# Editing an antibody Fv against a Paraburkholderia response regulator

The target is a response regulator from Paraburkholderia: MLVADDDENGGGALAAYLSLEDMEARAVKSCDEALMVCAAWQPDVTVLDIMMPVYDGFHTARELRKRFDRDLAIVAYTATDSVFVRANPAGALFDAYCQKGTAPAHLVKFLYRLLKKEDGARHGGP

The starting binder is an antibody Fv with heavy and light variable domains: VH: EVQLVQSGAEVKKPGESLKISCKGSGYTFTNRRIAWVRQMPGKGLEWMGMINPRLLRSRYSPSFQGQVTISADKSITTAYLQWSSLKASDTAMYYCARFHKPLTPTLDYWGQGTLVTVSS VL: DIVMTQTPLSSPVTLGQPASISCRSSQSLTVYEGHTVLSWLQQRPGQPPRLLIYKGSNRFSGVPDRFSGSGAGTDFTLKISRVEAEDVGVYYCMQTLNGKATFGGGTKVEIK

Modelled complex:
Amino acid sequence: MLVADDDENGGGALAAYLSLEDMEARAVKSCDEALMVCAAWQPDVTVLDIMMPVYDGFHTARELRKRFDRDLAIVAYTATDSVFVRANPAGALFDAYCQKGTAPAHLVKFLYRLLKKEDGARHGGP
Amino acid sequence: EVQLVQSGAEVKKPGESLKISCKGSGYTFTNRRIAWVRQMPGKGLEWMGMINPRLLRSRYSPSFQGQVTISADKSITTAYLQWSSLKASDTAMYYCARFHKPLTPTLDYWGQGTLVTVSS
Amino acid sequence: DIVMTQTPLSSPVTLGQPASISCRSSQSLTVYEGHTVLSWLQQRPGQPPRLLIYKGSNRFSGVPDRFSGSGAGTDFTLKISRVEAEDVGVYYCMQTLNGKATFGGGTKVEIK
Repeated sequence: MLVADDDENGGGALAAYLSLEDMEARAVKSCDEALMVCAAWQPDVTVLDIMMPVYDGFHTARELRKRFDRDLAIVAYTATDSVFVRANPAGALFDAYCQKGTAPAHLVKFLYRLLKKEDGARHGGP
Repeated sequence: EVQLVQSGAEVKKPGESLKISCKGSGYTFTNRRIAWVRQMPGKGLEWMGMINPRLLRSRYSPSFQGQVTISADKSITTAYLQWSSLKASDTAMYYCARFHKPLTPTLDYWGQGTLVTVSS
Repeated sequence: DIVMTQTPLSSPVTLGQPASISCRSSQSLTVYEGHTVLSWLQQRPGQPPRLLIYKGSNRFSGVPDRFSGSGAGTDFTLKISRVEAEDVGVYYCMQTLNGKATFGGGTKVEIK
């Protein structure tokens, strides 16, 4: 699990909380750090804040898709309204959206379902 | 102990389909990506692609995109490499290998290999 | 695409003498916090590859200390301090930048 958020305290606290849930989690503060970490470390999920300085979460998602295609999941985790994220053409790069301000337990439940998800073919039925 | 056990050798004709397997044991299968590596007779190693078995998402080398399908079945801790129509040039040894921990990116354990022979 | 170039192609060695294998990458393999995504594999005759060295210089579990790796950036070396008969085989360098693997062409070590 990689958490990219320019709020050092918020990102670090979320990574610590996820680690208590037996998720291997790491926090970074920028797009450049996220890309450098992912070059060596291959998380299953990247949780991105949209509003980051210099390069935002849309830019970061685009770069991750260039390098890893769909090999990892990307979740938007931001105070920004979901309507704004979905309206952006780059919003299609995200697998899911979760708004900040909800209890971290809600994000953990969502991530747990994503990481334990059965084969997608079972969803489609026959 | 960590093991990757592959299915047995195959002798096929051009145009036939084939699915070979790699069963992982001794670790939590969904915690590690599985790569497939080709070794043509007398040649070196070629990365074909891999699967993230937690997400059931595959990634391919450009040379193999559209040529093979990589899949997995979590319930039996098994990854697969599959051809819809084999060619004589597919004659090779095929290995599965496990990616190590996320912070130590390497291929740490290898299967014994599956020899695929495609000839008329 | 990252190109991995190994030299020599063949290394005939007298038993008990050292061997040295070089690997050069087309891009730096030193990434986050000085981590190096370079590994060395051994493939004995008729056997699958096995991991010897990871992160440039770390020996994998069960690998004898006569094997050592060094280097950074684009230039890497595998050394065998005293070659034994069981060391015969082909050695590959491997890079795993961005979650994919690229291999060198291989170096055959043999007893002369």

Numbering runs sequentially along each chain. Binder residues are marked heavy or light, and all others belong to the target.

The site combines a helical patch around Met36, Ala39 and Ala40 with nearby Trp41, Gln42 and Phe68 and the acidic loop residues Asp44, Asp71 and Asp95. CDR-H1 and CDR-H2 face the acids, while CDR-H3 and the light chain cover Trp41 and the helix. Every structure and outcome here reflects a computational prediction, not a laboratory measurement. Each round edits the parent sequence, meaning the best design so far.

## 1. Heavy L55D + R57K

Heavy L55D + R57K likely makes a far looser binder than the parent sequence, which is kept.

In the parent, heavy Leu55 rests against Leu72, while heavy Arg57 forms a salt bridge with Asp95 and hydrogen bonds to the Arg70 and Leu72 backbone. The variant cannot be placed reliably. Aspartate probably suits the nonpolar contact poorly, and lysine keeps arginine's charge without its broad array of hydrogen-bond donors.

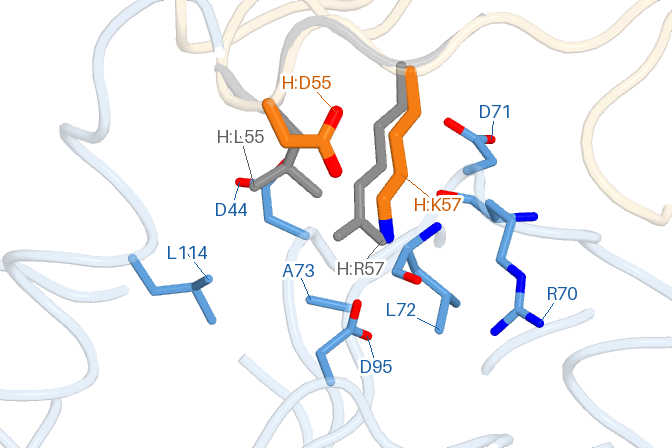
Heavy L55D + R57K overlaid on the parent's pose, with old side chains gray, new ones orange, and target residues including Arg70, Leu72 and Asp95 blue. In every panel, a dashed line is a polar contact in that particular model; the discussion ignores those that don't recur across predictions.

## 2. Heavy N52A + L56N + R57M + P102R

Swap in heavy N52A + L56N + R57M + P102R and predicted binding ends up far weaker. The edits are dropped.

Heavy Asn52 normally hydrogen bonds to Asp44 and the Asp71 backbone, heavy Pro102 meets Trp41, and heavy Leu56 has no lasting contact. No dependable pose emerges. Alanine and methionine cannot reproduce the polar side-chain bonds at heavy 52 and 57, a plausible cause, though no edit is isolated.

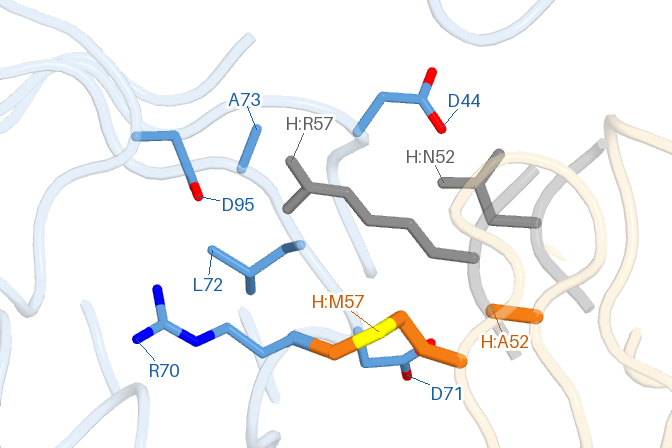
Heavy N52A + R57M near target Asp44, Asp71 and Asp95.

## 3. Heavy R33N + light L97F

Following heavy R33N + light L97F, the complex is predicted to be far less stable. The parent sequence stays.

Heavy Arg33 pairs with Asp71 and hydrogen bonds to the Gln42 and Pro43 backbone, whereas light Leu97 only grazes Ala39. The variant's placement is uncertain. Short, neutral asparagine probably cannot sustain the arginine's network, though the bulkier phenylalanine may also matter.

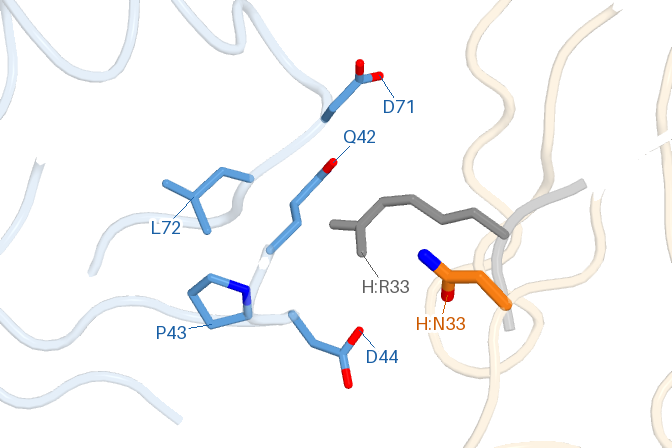
Heavy R33N beside target Gln42, Pro43 and Asp71.

## 4. Heavy R33Y + F99S

Introduced into this binder, heavy R33Y + F99S is a predicted setback for binding and is not kept.

Tyrosine offers size and a hydroxyl, but no positive charge for Asp71. Heavy Phe99 has no steady target contact here, yet may support the shape of CDR-H3. Without a trustworthy pose, both explanations remain inferences.

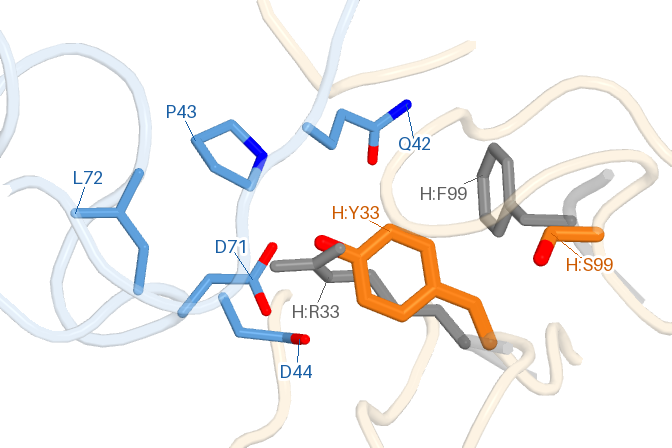
Heavy R33Y + F99S overlaid on the parent's pose near target Gln42, Asp44 and Asp71.

## 5. Heavy L103Y + light N98I

With heavy L103Y + light N98I, the modelled interface is far worse than that of the parent sequence, which stands.

In the parent, heavy Leu103 lies against Trp41. Light Asn98 touches Ala39 and Phe68 and shares a backbone hydrogen bond with Ala39. The variant has no reliable pose. Tyrosine might crowd Trp41, or isoleucine, which branches close to the main chain, might disturb that backbone bond.

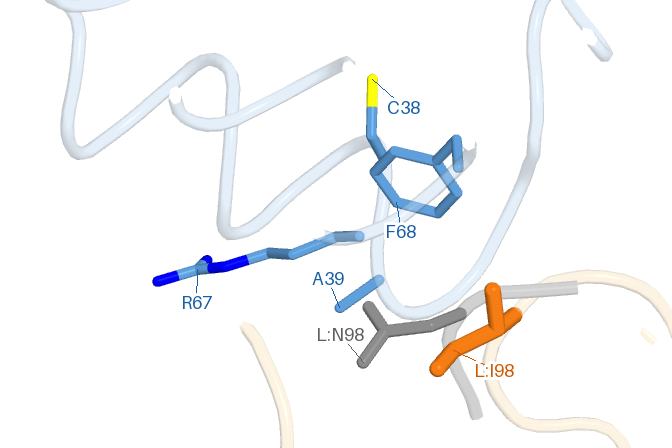
Light N98I beside target Cys38, Ala39, Arg67 and Phe68.

## 6. Heavy L56D + P105N

Heavy L56D + P105N seems to enhance predicted affinity, and the variant becomes the parent sequence.

Heavy Asn105 keeps proline's contact with Ala40 and adds a hydrogen bond to Gln42, plausibly a benefit of placing a polar group there. Heavy 56 makes no steady contact as either residue, and light Tyr32 loses its contact with Arg26. An indirect contribution from the aspartate cannot be excluded.

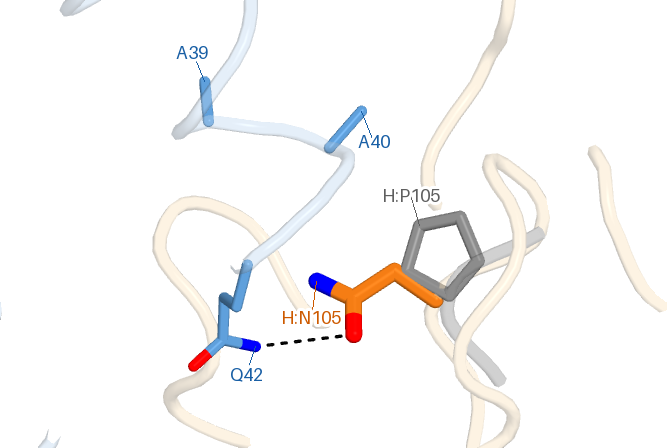
Heavy P105N beside target Ala39, Ala40 and Gln42.

## 7. Heavy R33N + L103M

Heavy R33N + L103M is expected to make a looser binder, so the parent sequence is retained.

Heavy Leu103 sits against Arg26 and Trp41 in this parent, and flexible methionine may fit there less well. The variant's pose is unresolved. Still, every variant lacking heavy Arg33 fares worse whatever accompanies it, suggesting that its salt bridge and backbone bonds matter.

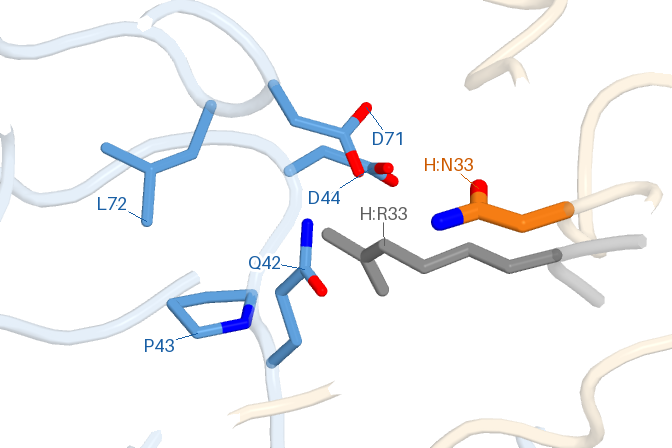
Heavy R33N near target Gln42, Pro43, Asp44 and Asp71.

## 8. Light Y32H + N98W

Swap in light Y32H + N98W and predicted binding ends up stronger. Both edits carry forward.

Light Trp98 preserves the backbone bond to Ala39 and the packing with Ala39 and Phe68, then extends to Leu35, Cys38 and Arg67. Its broad ring probably covers this surface better than asparagine or isoleucine can. Light His32 keeps Met36 but gives up Val37.

Elsewhere, heavy Thr28 and heavy Asn31 gain hydrogen bonds to the target's tail at Arg122 and His123. Heavy Asn52 loses its bond to Asp71, and light Val31 leaves Ala40.

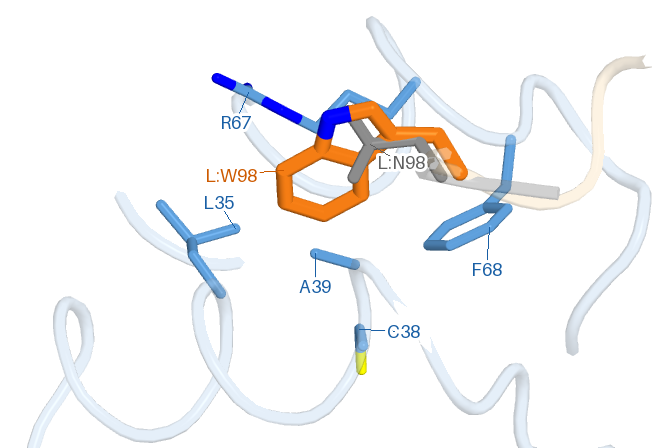
Light N98W among target Leu35, Cys38, Ala39, Arg67 and Phe68.

## 9. Heavy T104S + light H32Y

Following heavy T104S + light H32Y, the modelled complex is about equally stable. The parent sequence stays.

Light Tyr32 reaches Arg26 and Val37 as well as Met36. Heavy Ser104 brushes Ala40, where threonine has no steady contact, and heavy Asn105 gains packing with Gln42. Tail contacts with Arg122, His123 and Pro126 disappear, so gains and losses may cancel.

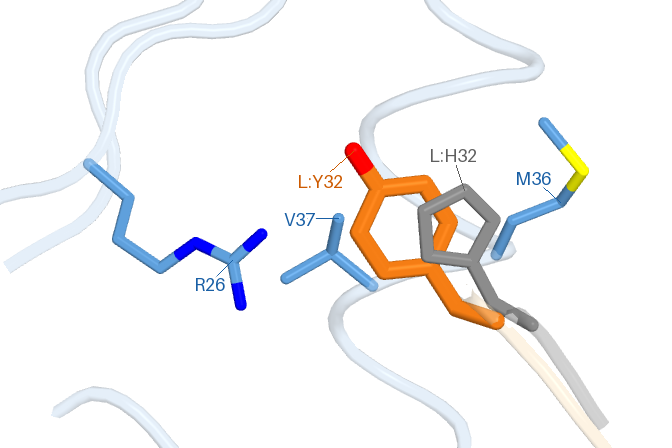
Light H32Y beside target Arg26, Met36 and Val37.

## 10. Heavy T104G + light H32Y

Heavy T104G + light H32Y is a roughly neutral change for predicted binding and is not adopted.

Heavy Gly104 only skims Ala40, light Tyr32 adds Val37, and the bonds to Arg122 and His123 again vanish. Both positions appear tolerant. This points to light Trp98 as the likelier source of the gain in round 8, although it is never tested alone.

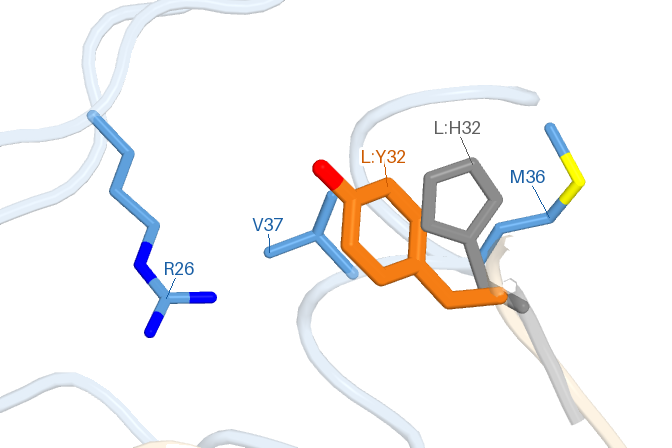
Light H32Y with target Arg26, Met36 and Val37.

## 11. Heavy R54M + K101H + P102G + T104A

With heavy R54M + K101H + P102G + T104A, the computed interface is better, and this becomes the parent sequence.

Heavy Arg54 pairs with Asp44 but also lies near positively charged Lys117. Methionine gives up the salt bridge and nestles against Asp44, Leu115 and His123, perhaps relieving repulsion. Heavy His101 hydrogen bonds to Glu24 and lies against Glu24 and Trp41, where lysine has no stable partner.

Heavy Gly102 and heavy Ala104 scarcely touch the target but may alter the loop's shape. Heavy Phe99 now meets Gln42. At the tail, heavy Asn31 takes over the Arg122 bond from heavy Thr28, and heavy Arg32 bonds to Gly125. The gain belongs to the edits as a group.

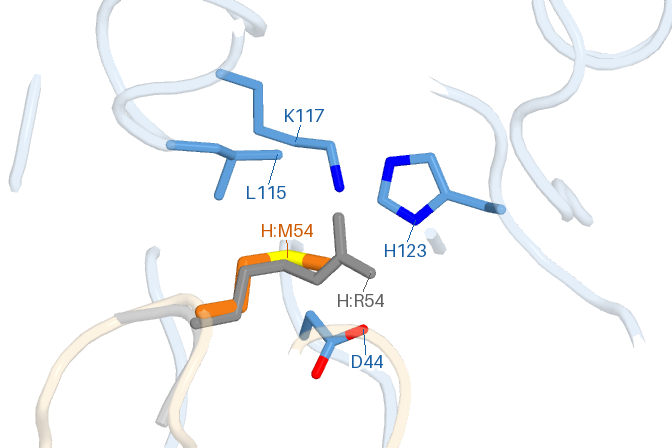
Heavy R54M among target Asp44, Leu115, Lys117 and His123.

## 12. Heavy R57N + R59K

Heavy R57N + R59K seems to diminish predicted affinity, and the parent sequence is kept.

Heavy Asn57 bonds to the Asp71 backbone but loses the Asp95 salt bridge and the Arg70 and Leu72 backbone bonds. Heavy Lys59 pairs with Asp71 and bonds to Gln42, abandoning arginine's contacts with the Arg67 backbone and Phe68. The arginines' reach apparently outweighs these replacements, even with heavy Arg57 close to the like charges of Arg65 and Arg70.

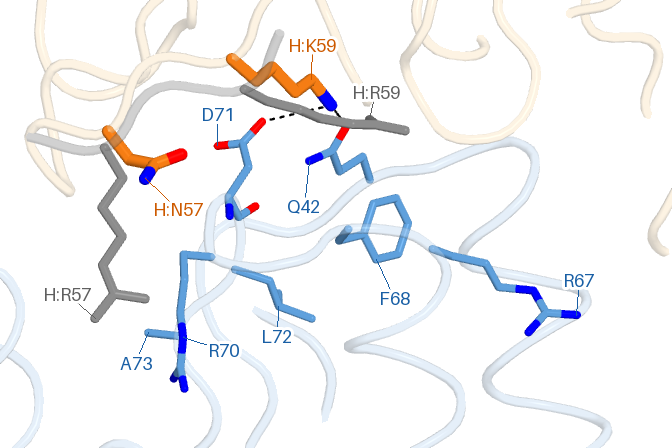
Heavy R57N + R59K near target Gln42, Arg67, Phe68, Arg70 and Asp71.

## 13. Light W98M + G99Y

Light W98M + G99Y is predicted to make a far looser binder and is discarded.

In the parent, light Trp98 spans the surface between Leu35 and Phe68, while light Gly99 just brushes Gln42. The variant cannot be positioned with confidence. Methionine may cover too little of that surface, and tyrosine may not fit where glycine sits.

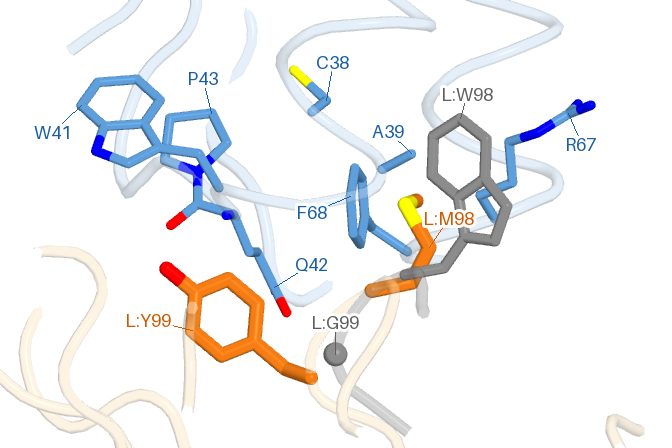
Light W98M + G99Y overlaid on the parent's pose near target Ala39, Gln42, Arg67 and Phe68.

## 14. Heavy H101K + light H32Y

Swap in heavy H101K + light H32Y and modelled binding ends up weaker. Neither edit is kept.

Heavy Lys101 hardly reaches Glu24 despite its complementary charge, losing histidine's hydrogen bond and its packing with Trp41. Tail bonds to Arg122, Gly125 and Pro126 also go, while light Tyr32 regains Val37. Because light H32Y appears in the neutral rounds 9 and 10, losing heavy His101 is the likelier cause.

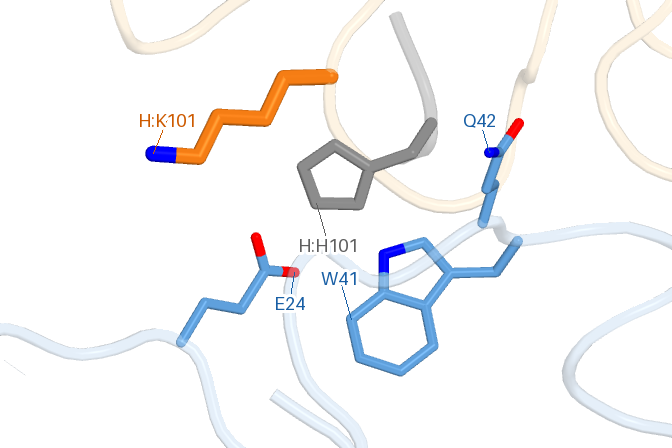
Heavy H101K beside target Glu24, Trp41 and Gln42.

## 15. Heavy M50Y + light T96V

Following heavy M50Y + light T96V, the complex is predicted to be far less stable. The parent sequence stands.

Heavy Met50 only grazes Gln42 and Asp71, whereas tyrosine hydrogen bonds to both. Light 96 remains marginal at Ala39. Although other contacts also appear, heavy Arg33 loses its Asp71 backbone bond, and tail bonds to Arg122 and Gly125 disappear. Tyrosine may displace its neighbours, but the contacts alone do not explain so large a drop.

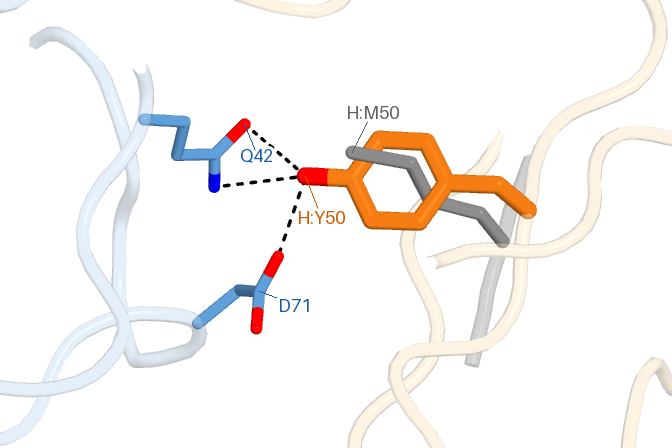
Heavy M50Y beside target Gln42 and Asp71.

## What this target wants from a binder

The best design overall comes from round 11 and is predicted to bind far better than the start. It carries heavy R54M + L56D + K101H + P102G + T104A + P105N and light Y32H + N98W.

Its sequence is: VH: EVQLVQSGAEVKKPGESLKISCKGSGYTFTNRRIAWVRQMPGKGLEWMGMINPMLDRSRYSPSFQGQVTISADKSITTAYLQWSSLKASDTAMYYCARFHHGLANTLDYWGQGTLVTVSS VL: DIVMTQTPLSSPVTLGQPASISCRSSQSLTVHEGHTVLSWLQQRPGQPPRLLIYKGSNRFSGVPDRFSGSGAGTDFTLKISRVEAEDVGVYYCMQTLWGKATFGGGTKVEIK

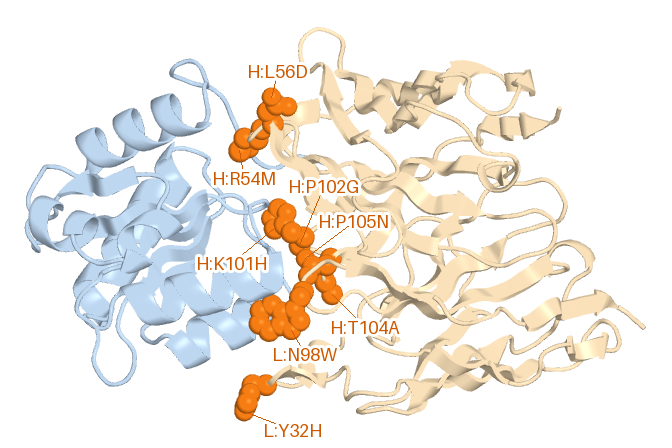
The whole final complex, with the target pale blue, the binder pale orange and side chains that differ from the start as orange spheres.

The predictions favor arginines at heavy 33, 57 and 59, which together engage Asp44, Asp71, Asp95 and nearby backbone. Alongside them, the best design keeps heavy Asn52 for bonding to Asp44 and nonpolar side chains at heavy 54 and 55, against Leu115 and Leu72.

They also favor a broad aromatic ring at light 98, histidine at heavy 101 against Glu24 and Trp41, and a small polar residue at heavy 105 near Gln42. Heavy Asn31, heavy Arg32 and heavy Arg98 hold the target's tail in the model, while light 32 and heavy 104 tolerate the alternatives tried.

Since the edits come in groups, these preferences are inferred. They argue against replacing the central arginines, putting charge at heavy 55, shrinking light Trp98, or adding bulky rings at heavy 50, heavy 103 or light 99.